# Changing a nanobody against MmcQ

Target, the MmcQ protein from Enterobacterales: MNRQQLFEHISQTYQIEPDYPWKKHSEYAVLRHPRHRKWFALVFPLESHKLGLDAGPVVQVMNIKTHPELTGSLRQQHGVYPAYHMNKEHWISLTLENGLPDSEIIALLDDSFSLTF

Starting nanobody, numbered sequentially along its chain: QVQLVESGGGLVQPGGSLRLSCAASGFTVKDAAMNWYRQVPGQGLEWVTSIGYNGRITYADSVKGRFTVSRDNPKSTVSLQMNSLKPEDTGVYYCMAEISSSPFVEHWGQGTQVTVSS

Folding the sequences together gives this model.
């Protein structure tokens, strides 16, 4: 899925719009619970080599929270990586395209929303 | 190196006022998102207010009309004016910054105690 489709899902399902707290990173989006403001997802462009890949394009990445007992097995799947710049025990990074099927990306996003409720 | 230091807490009677200050160093306050949180006894950490780098201010419903956040860029400070204080406002108040040089990072201060008691 692309970034636009992801944000449409979040808007339709949760009535949540992305927040952009970093002036110098205007494409870095944060998805927060409306009352307590905890992050349940971050969506940002990232150079492929920063995920440990060989040379490649800039990709759209989502950081989401997951169960710590599942992070090791999830990261063995294509398009799933140790969290970029976040706690690697509780968070994972996933590419929005050329990785998991869209339905699995949405399921992981919805799990993150529930874990951070 | 980023540093946030809260001050201005204390003991106050219900209906009273306090002004908290967050002194910031190691970054440009006007370019950051600045936030106040509080740790309420028995309730965990609670968001109070935010002021974005673009000047947009938002408040938790529980403090609207009573609290006012402001930013003084020349002094590198953020202030929280707290009026009509209630016992429910008792807690440790923390300043938090979201800074462009360190995205994905929450920079927290040490906190200042506010006690509202008759």
């Amino acid at each position: 899925m692309n970034r636009q489709q992801l944000f449409e899902h979040i808007s339709q399902t949760y009535q949540i719009e992305p927040d952009y707290p970093w002036k110098k990173h205007s494409e870095y989006a944060v998805l927060r619970h409306p009352r307590h403001r905890k992050w349940f997802a971050l969506v940002f462009p990232l150079e492929s080599h920063k995920l440990g890949l060989d040379a490649g394009p800039v990709v759209q990445v989502m950081n989401i929270k997951t169960h710590p007992e599942l992070t090791g097995s999830l990261r063995q799947q294509h398009g799933v990586y140790p969290a970029y710049h976040m706690n690697k025990e509780h968070w994972i990074s996933l590419t929005l395209e050329n990785g998991l099927p869209d339905s699995e990306i949405i399921a992981l996003l919805d799990d993150s929303f529930s874990l951070t409720f | 190196q980023v540093q946030l230091v809260e001050s201005g807490g204390g003991l106050v009677q219900p209906g009273g006022s306090l002004r908290l200050s967050c002194a910031a160093s190691g970054f440009t306050v006007k370019d950051a998102a600045m936030n106040w949180y509080r740790q309420v006894p028995g309730q965990g950490l609670e968001w109070v207010t935010s002021i974005g780098y673009n000047g947009r201010i938002t408040y938790a419903d529980s403090v609207k009309g009573r609290f006012t956040v402001s930013r003084d860029n020349p002094k590198s400070t953020v202030s929280l004016q707290m009026n009509s204080l209630k016992p429910e406002d008792t807690g440790v108040y923390y300043c938090m910054a979201e800074i462009s040089s360190s995205p994905f990072v929450e920079h927290w201060g040490q906190g200042t105690q506010v006690t509202v008691s008759s």

All structures and outcomes here are computed predictions, and none has been tested experimentally.

## Glu98 to Asp, Ile99 to Leu, Ser100 to Glu

What happens when these neighbours in the binder's CDR3 loop change together?

Prediction: Predicted affinity decreases sharply, and the starting design remains the running best. There, Glu98 forms a salt bridge with target Arg32, Ile99 grazes target Trp22, and Ser100 hydrogen-bonds to the backbone of target Lys23 and Lys24. The variant cannot be placed reliably, so its contacts are unknown.

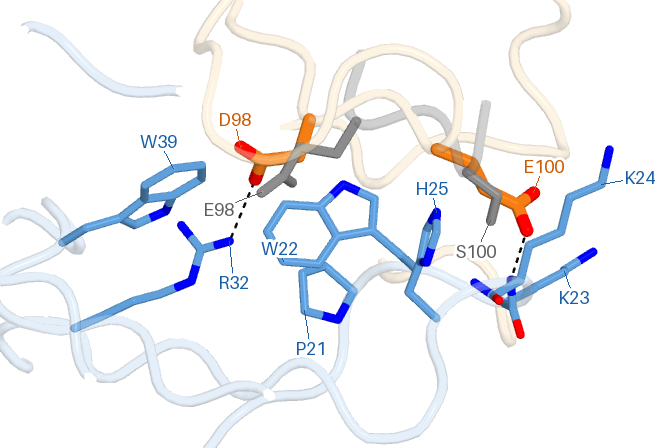
Glu98 to Asp and Ser100 to Glu near target Lys23, Lys24 and Arg32, with old side chains gray, new ones orange and target residues blue. Each close-up shows one of several predicted models, with close polar atoms joined by dashes; a bond that most other predictions lack is treated as absent in the text.

## Glu98 to Asp, Ser100 to Glu

How does this pair fare with Ile99 left alone?

Prediction: Predicted affinity again decreases sharply, with no dependable binding pose. Shortening the acid at 98 while putting a long one at 100 is enough to do the damage, though their effects cannot be separated.

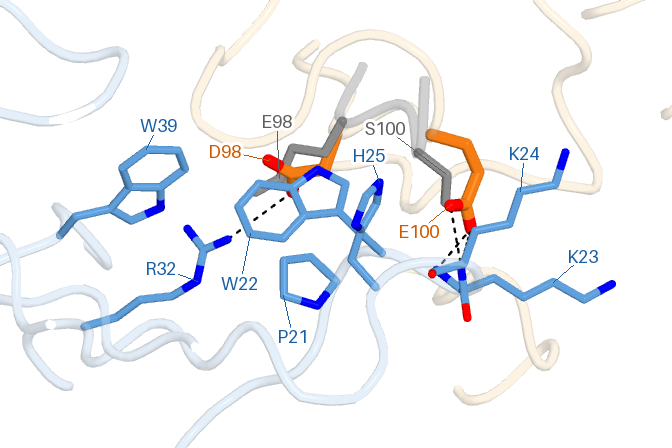
Glu98 to Asp and Ser100 to Glu beside target Pro21, Lys23, Lys24 and Arg32.

## Ile99 to Met

What does methionine at binder position 99 do?

Prediction: It brings a large decrease in predicted affinity. Ile99 only brushes target Trp22, which does little to explain why the variant lacks a reliable pose. The branched isoleucine may support a CDR3 shape that flexible methionine does not.

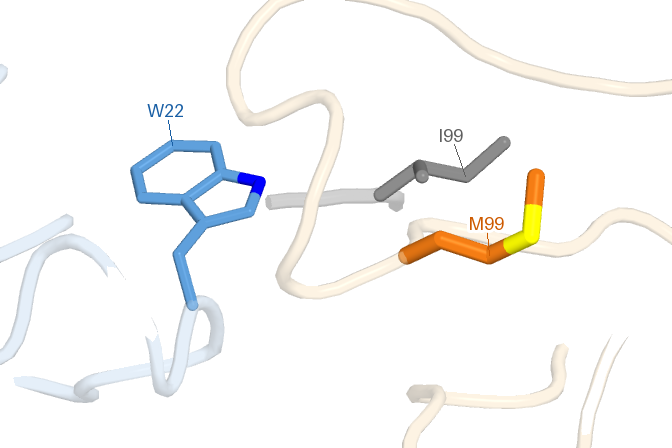
Ile99 to Met beside target Trp22.

## Ser100 to Asp, Phe104 to Gly, Glu106 to Arg

What if CDR3 takes a short acid, drops a ring and reverses a charge?

Prediction: Predicted affinity increases, making this variant the running best. Asp100 keeps serine's hydrogen bonds to the backbone of target Lys23 and Lys24, and its packing extends from Lys24 to target Lys23 and His25. A carboxylate plausibly suits these backbone amides and positive side chains.

Gly104 gives up phenylalanine's packing against target Tyr28, Leu42, Phe44, Tyr84 and His85, leaving only glancing contact. Arg106 lies against target Trp39, as glutamate did, and the backbone of binder Ile99 gains a hydrogen bond to target Trp22. No single change can be credited.

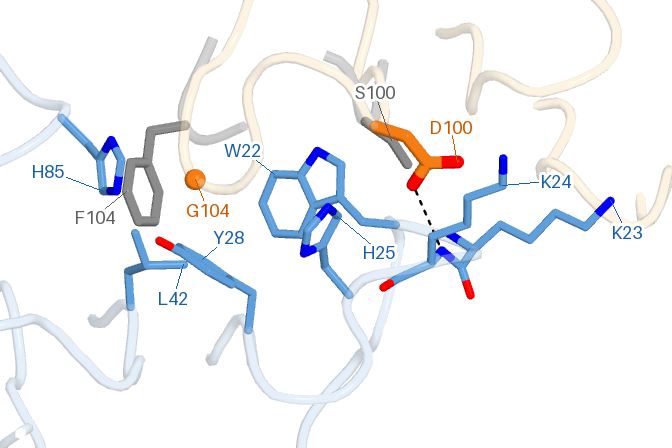
Ser100 to Asp and Phe104 to Gly with target Lys23, Lys24, His25, Tyr28, Leu42 and His85.

## Asp100 to Ala, Val105 to Arg, Arg106 to Leu

What follows from removing the acid and moving the binder's arginine back one position?

Prediction: Predicted affinity decreases steeply. In the running best, Asp100 holds the target's lysine-bearing loop, Val105 meets target His85, and Arg106 meets target Trp39. The variant's placement is uncertain. Alanine's lack of side-chain hydrogen bonding is one possible cause.

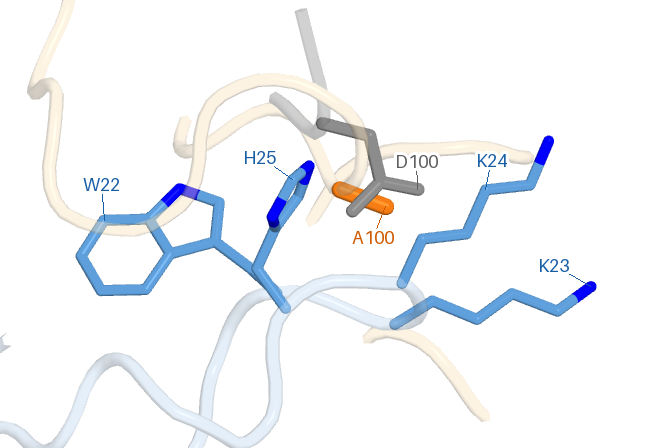
Asp100 to Ala, laid onto the earlier design's pose, near target Lys23, Lys24 and His25.

## Ala33 to Ser, Gly52 to Lys

How do a hydroxyl in CDR1 and a positive charge in CDR2 affect the binder?

Prediction: Predicted affinity increases, and both changes join the running best. Where Ala33 only skimmed target Pro21, Ser33 rests against it and hydrogen-bonds to its backbone. Gly52 had no lasting contact, whereas Lys52 reaches target Asp19 to form a salt bridge. Together these additions seem to outweigh the loss of the hydrogen bond from the Ile99 backbone to target Trp22.

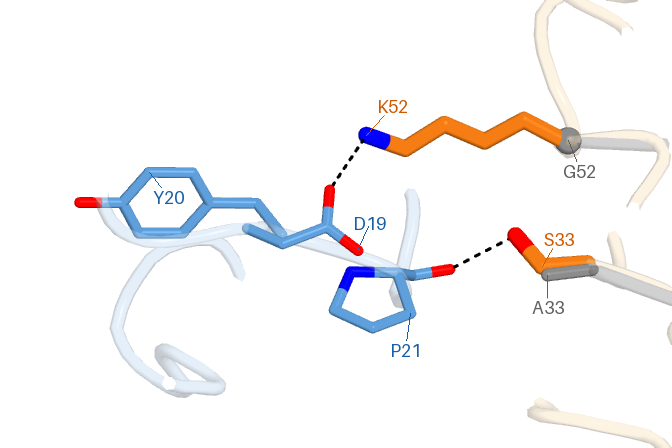
Ala33 to Ser and Gly52 to Lys beside target Asp19, Tyr20 and Pro21.

## Glu98 to Arg

What does reversing the charge at binder position 98 do?

Prediction: Predicted affinity decreases greatly. Glu98 lies against target Pro21 and Trp22 and pairs with target Arg32. The variant has no trustworthy pose, but a bulky positive side chain would probably crowd this spot and repel Arg32.

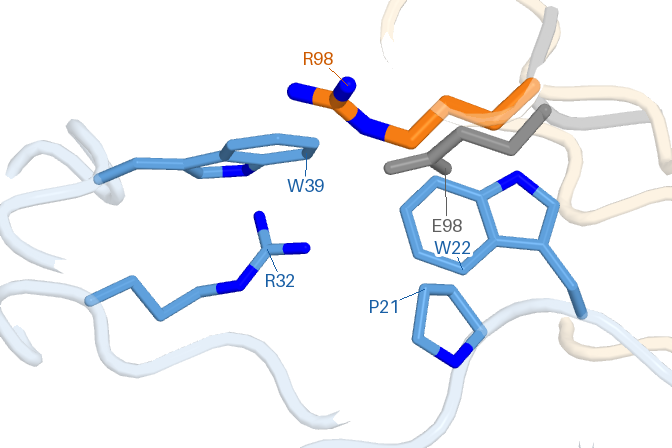
Glu98 to Arg among target Pro21, Trp22, Arg32 and Trp39.

## Thr28 to Ile

How does a more hydrophobic residue fare at this CDR1 position?

Prediction: Predicted affinity is essentially unchanged, and the running best keeps Thr28. Neither side chain makes persistent contact with the target, which likely explains the indifference.

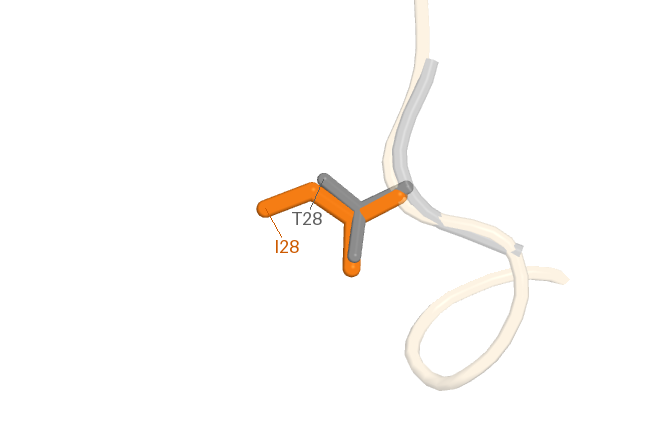
Thr28 to Ile, with no target residue near enough to draw.

## Lys52 to Glu, Glu98 to Asp, Arg106 to Glu

What if two positive binder residues turn negative while the acid at 98 shortens?

Prediction: Predicted affinity decreases. Glu52 loses the salt bridge to target Asp19, as expected for like charges. Asp98 still pairs with target Arg32, and Glu106 adds a hydrogen bond to target Trp39. Elsewhere, packing lapses between Ser33 and target Pro21, and between Asp100 and target His25. The lost bridge is a plausible cause, but it is not tested alone.

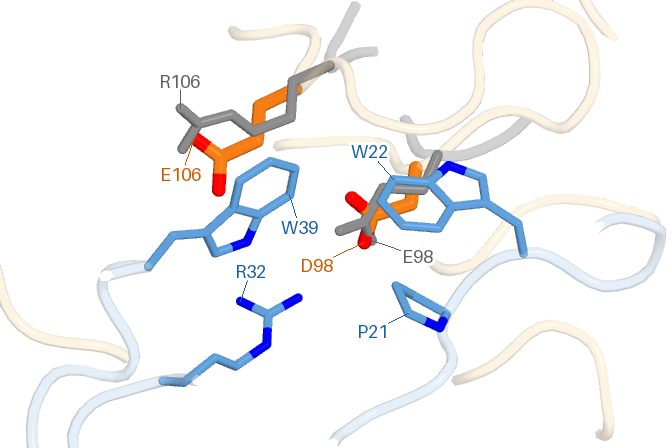
Glu98 to Asp and Arg106 to Glu near target Arg32 and Trp39.

## Ser33 to Ala, Tyr53 to Arg, Asp100 to Ala

How does the binder respond to a change in each CDR?

Prediction: A large decrease in predicted affinity follows, and no pose can be trusted. The alanines remove the groups that hydrogen-bond to the target backbone at Pro21, Lys23 and Lys24. Arg53 replaces a ring that lay along target Pro21, Trp22 and Lys23, and it may put positive charge near that lysine. Any of these could contribute.

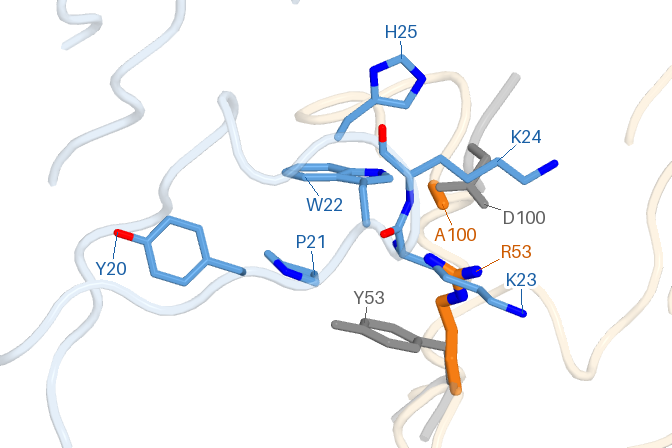
Tyr53 to Arg and Asp100 to Ala, laid onto the earlier design's pose, along target Tyr20 through His25.

## Tyr53 to Ser, Asp100 to Glu, Gly104 to Phe

What happens when the binder trades a ring at 53 for one at 104 and lengthens the acid at 100?

Prediction: Predicted affinity decreases sharply. Ser53 touches target Lys23 but no longer reaches Pro21 or Trp22, and binder Ser33 loses its hydrogen bond to Pro21. Glu100 still bonds to the backbone of target Lys23 and Lys24 but loses contact with His25. Phe104 recovers its original packing, apparently without making up for these losses.

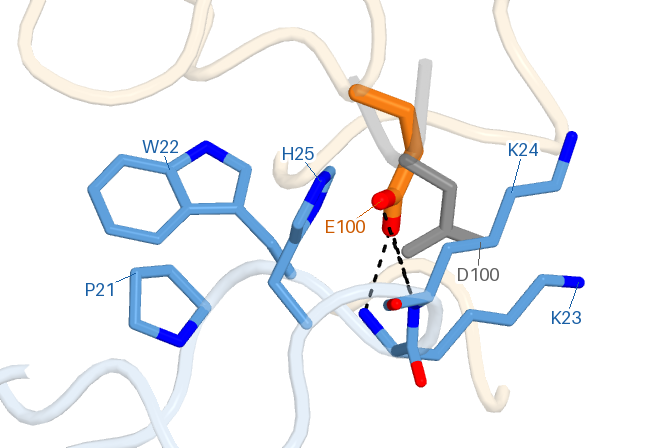
Asp100 to Glu beside target Pro21 through His25.

## Asp100 to Leu

What does a hydrophobic side chain do at binder position 100?

Prediction: Predicted affinity decreases greatly, and the binder has no well-defined placement. Leucine branches like aspartate but offers neither charge nor a side-chain hydrogen-bond acceptor. This isolated change suggests that polar contact with target Lys23 and Lys24 anchors the interface.

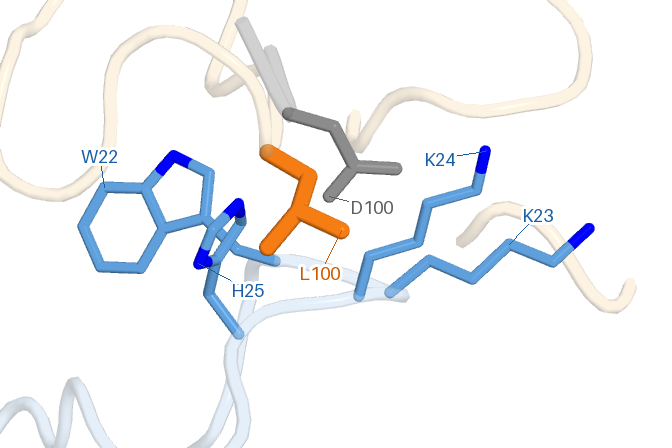
Asp100 to Leu, laid onto the earlier design's pose, near target Lys23, Lys24 and His25.

## Asp31 to Arg, Arg106 to Asn

How does a charge reversal in CDR1 combine with a neutral residue at 106?

Prediction: The pair decreases predicted affinity. Arg31 forfeits aspartate's salt bridge to target Lys23, while Asn106 stays against target Trp39. Binder Tyr37 gains packing and a hydrogen bond with target Arg37, and binder Lys52 now touches target Pro21. The missing bridge may outweigh these gains, although the change at 106 could also matter.

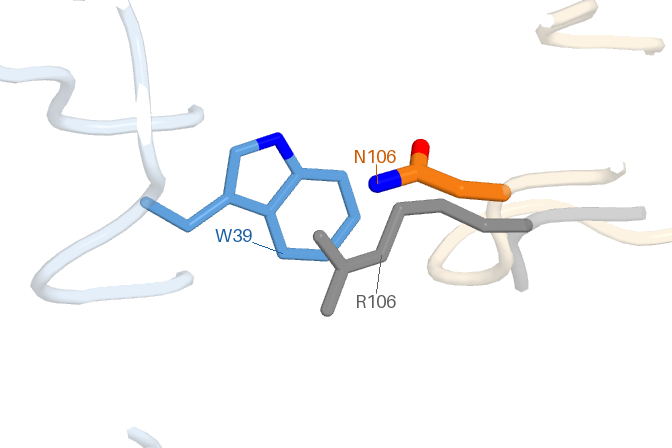
Arg106 to Asn beside target Trp39.

## Glu98 to Asp, Ser102 to Arg, Pro103 to Phe

What comes of a shorter acid and two larger side chains in CDR3?

Prediction: Predicted affinity decreases steeply. Asp98 loses target Trp22 and the bridge to Arg32. Arg102 finds no stable partner where serine grazed Trp22. Phe103 keeps proline's contacts with target Trp22, His25 and Tyr28 and adds His85, but the Asp100 backbone loses its hydrogen bond to His25.

Like charges also approach each other, binder Lys52 near target Arg37 and binder Arg106 near target Arg32. Repulsion and the loss of proline's rigidity may both play a part.

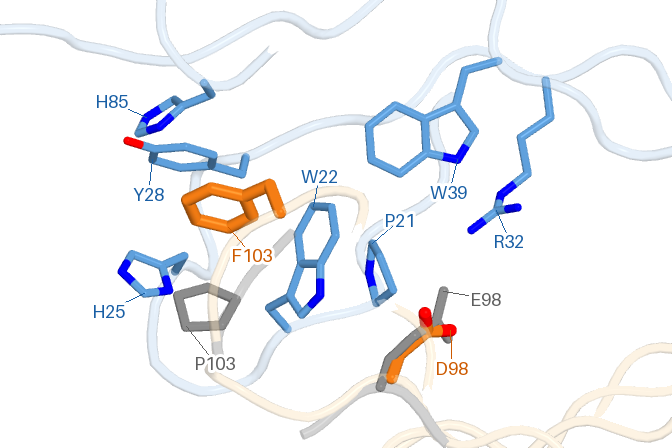
Glu98 to Asp and Pro103 to Phe, with the old binder laid onto the new pose, near target Trp22, Tyr28, Arg32 and His85.

## Glu98 to Leu, Asp100 to Glu, Gly104 to Gln

What if binder position 98 turns hydrophobic while 100 and 104 grow?

Prediction: Predicted affinity decreases. Leu98 exchanges the bridge to target Arg32 for contact with target Trp39. Glu100 hydrogen-bonds along target Lys23 through His25, though its own backbone no longer bonds to His25. Gln104 settles against target Tyr28, Leu42 and Phe44 and hydrogen-bonds to Asn63, while the Ile99 backbone regains its bond to target Trp22. These plentiful contacts do not readily explain the decrease.

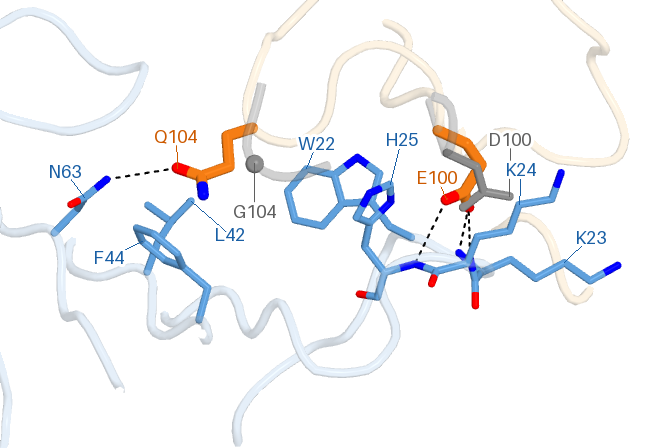
Asp100 to Glu and Gly104 to Gln with target Lys23, Lys24, His25, Leu42, Phe44 and Asn63.

## Asp100 to Ser, Gly104 to Ser, Val105 to Ile

How do two serines and an isoleucine fare in CDR3?

Prediction: The decrease in predicted affinity is large. Ser100 preserves aspartate's hydrogen bonds but packs only against target Lys24, and it carries no charge. Ser104 meets target Tyr28 and hydrogen-bonds to target His85, while Ile105 loses valine's contact with His85 and merely brushes target Trp22. Aspartate's charge and valine's fit may both be missed.

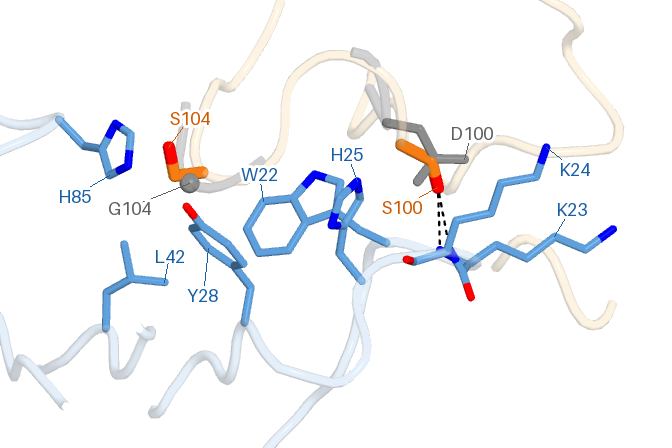
Asp100 to Ser and Gly104 to Ser near target Lys23, Lys24, Tyr28 and His85.

## Glu98 to Leu

What does leucine at binder position 98 do by itself?

Prediction: Predicted affinity increases, and the variant becomes the running best. Leu98 gives up the salt bridge to target Arg32, keeps contact with target Pro21 and Trp22, and adds Trp39. The Ile99 backbone again hydrogen-bonds to Trp22. This cluster of rings appears to reward hydrophobic packing more than charge pairing. The earlier decrease with Leu98 therefore points to Glu100, Gln104 or their combination with it.

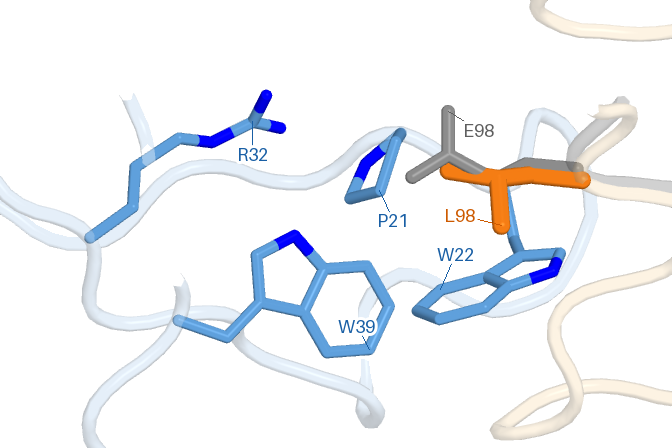
Glu98 to Leu among target Pro21, Trp22, Arg32 and Trp39.

## The overall best design

Final sequence: QVQLVESGGGLVQPGGSLRLSCAASGFTVKDASMNWYRQVPGQGLEWVTSIKYNGRITYADSVKGRFTVSRDNPKSTVSLQMNSLKPEDTGVYYCMALIDSSPGVRHWGQGTQVTVSS

This design carries Ala33 to Ser, Gly52 to Lys, Glu98 to Leu, Ser100 to Asp, Phe104 to Gly and Glu106 to Arg. Its predicted affinity increases greatly over the start, and its interface is modelled with confidence.

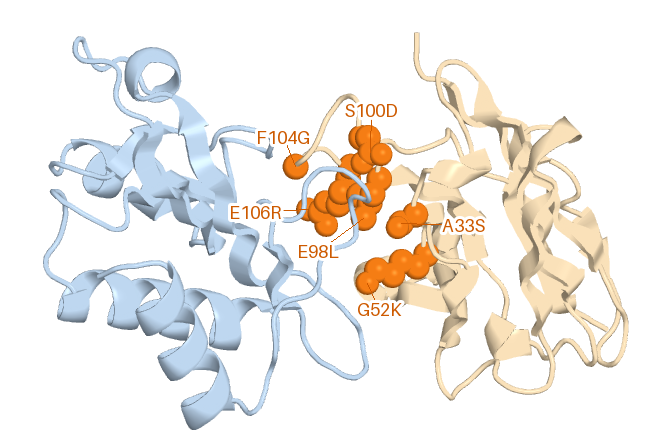
The whole final complex, with the target pale blue, the binder pale orange and side chains that differ from the start as orange spheres.

## What MmcQ wants from a binder

The predictions favor a binder that follows the target loop from Asp19 to His25. Single changes give the clearest evidence: hydrophobic leucine at binder position 98 among target Pro21, Trp22 and Trp39, isoleucine at 99, and a short acid at 100 against the backbone of target Lys23 and Lys24.

Combined changes suggest matching charges, with binder Asp31 facing target Lys23 and binder Lys52 facing target Asp19. They also support a small hydroxyl at binder position 33, an aromatic ring at 53, proline at 103 and valine at 105. Binder Trp47 and Arg106 add packing against target Arg37 and Trp39 respectively, while glycine suffices at 104.

The predictions disfavor arginine at 98, methionine at 99 and nonpolar residues at 100, and every variant with the longer Glu100 also fares worse. They lean against positive charge close to the target's arginines, and against adding contacts at the expense of the hold on its loop.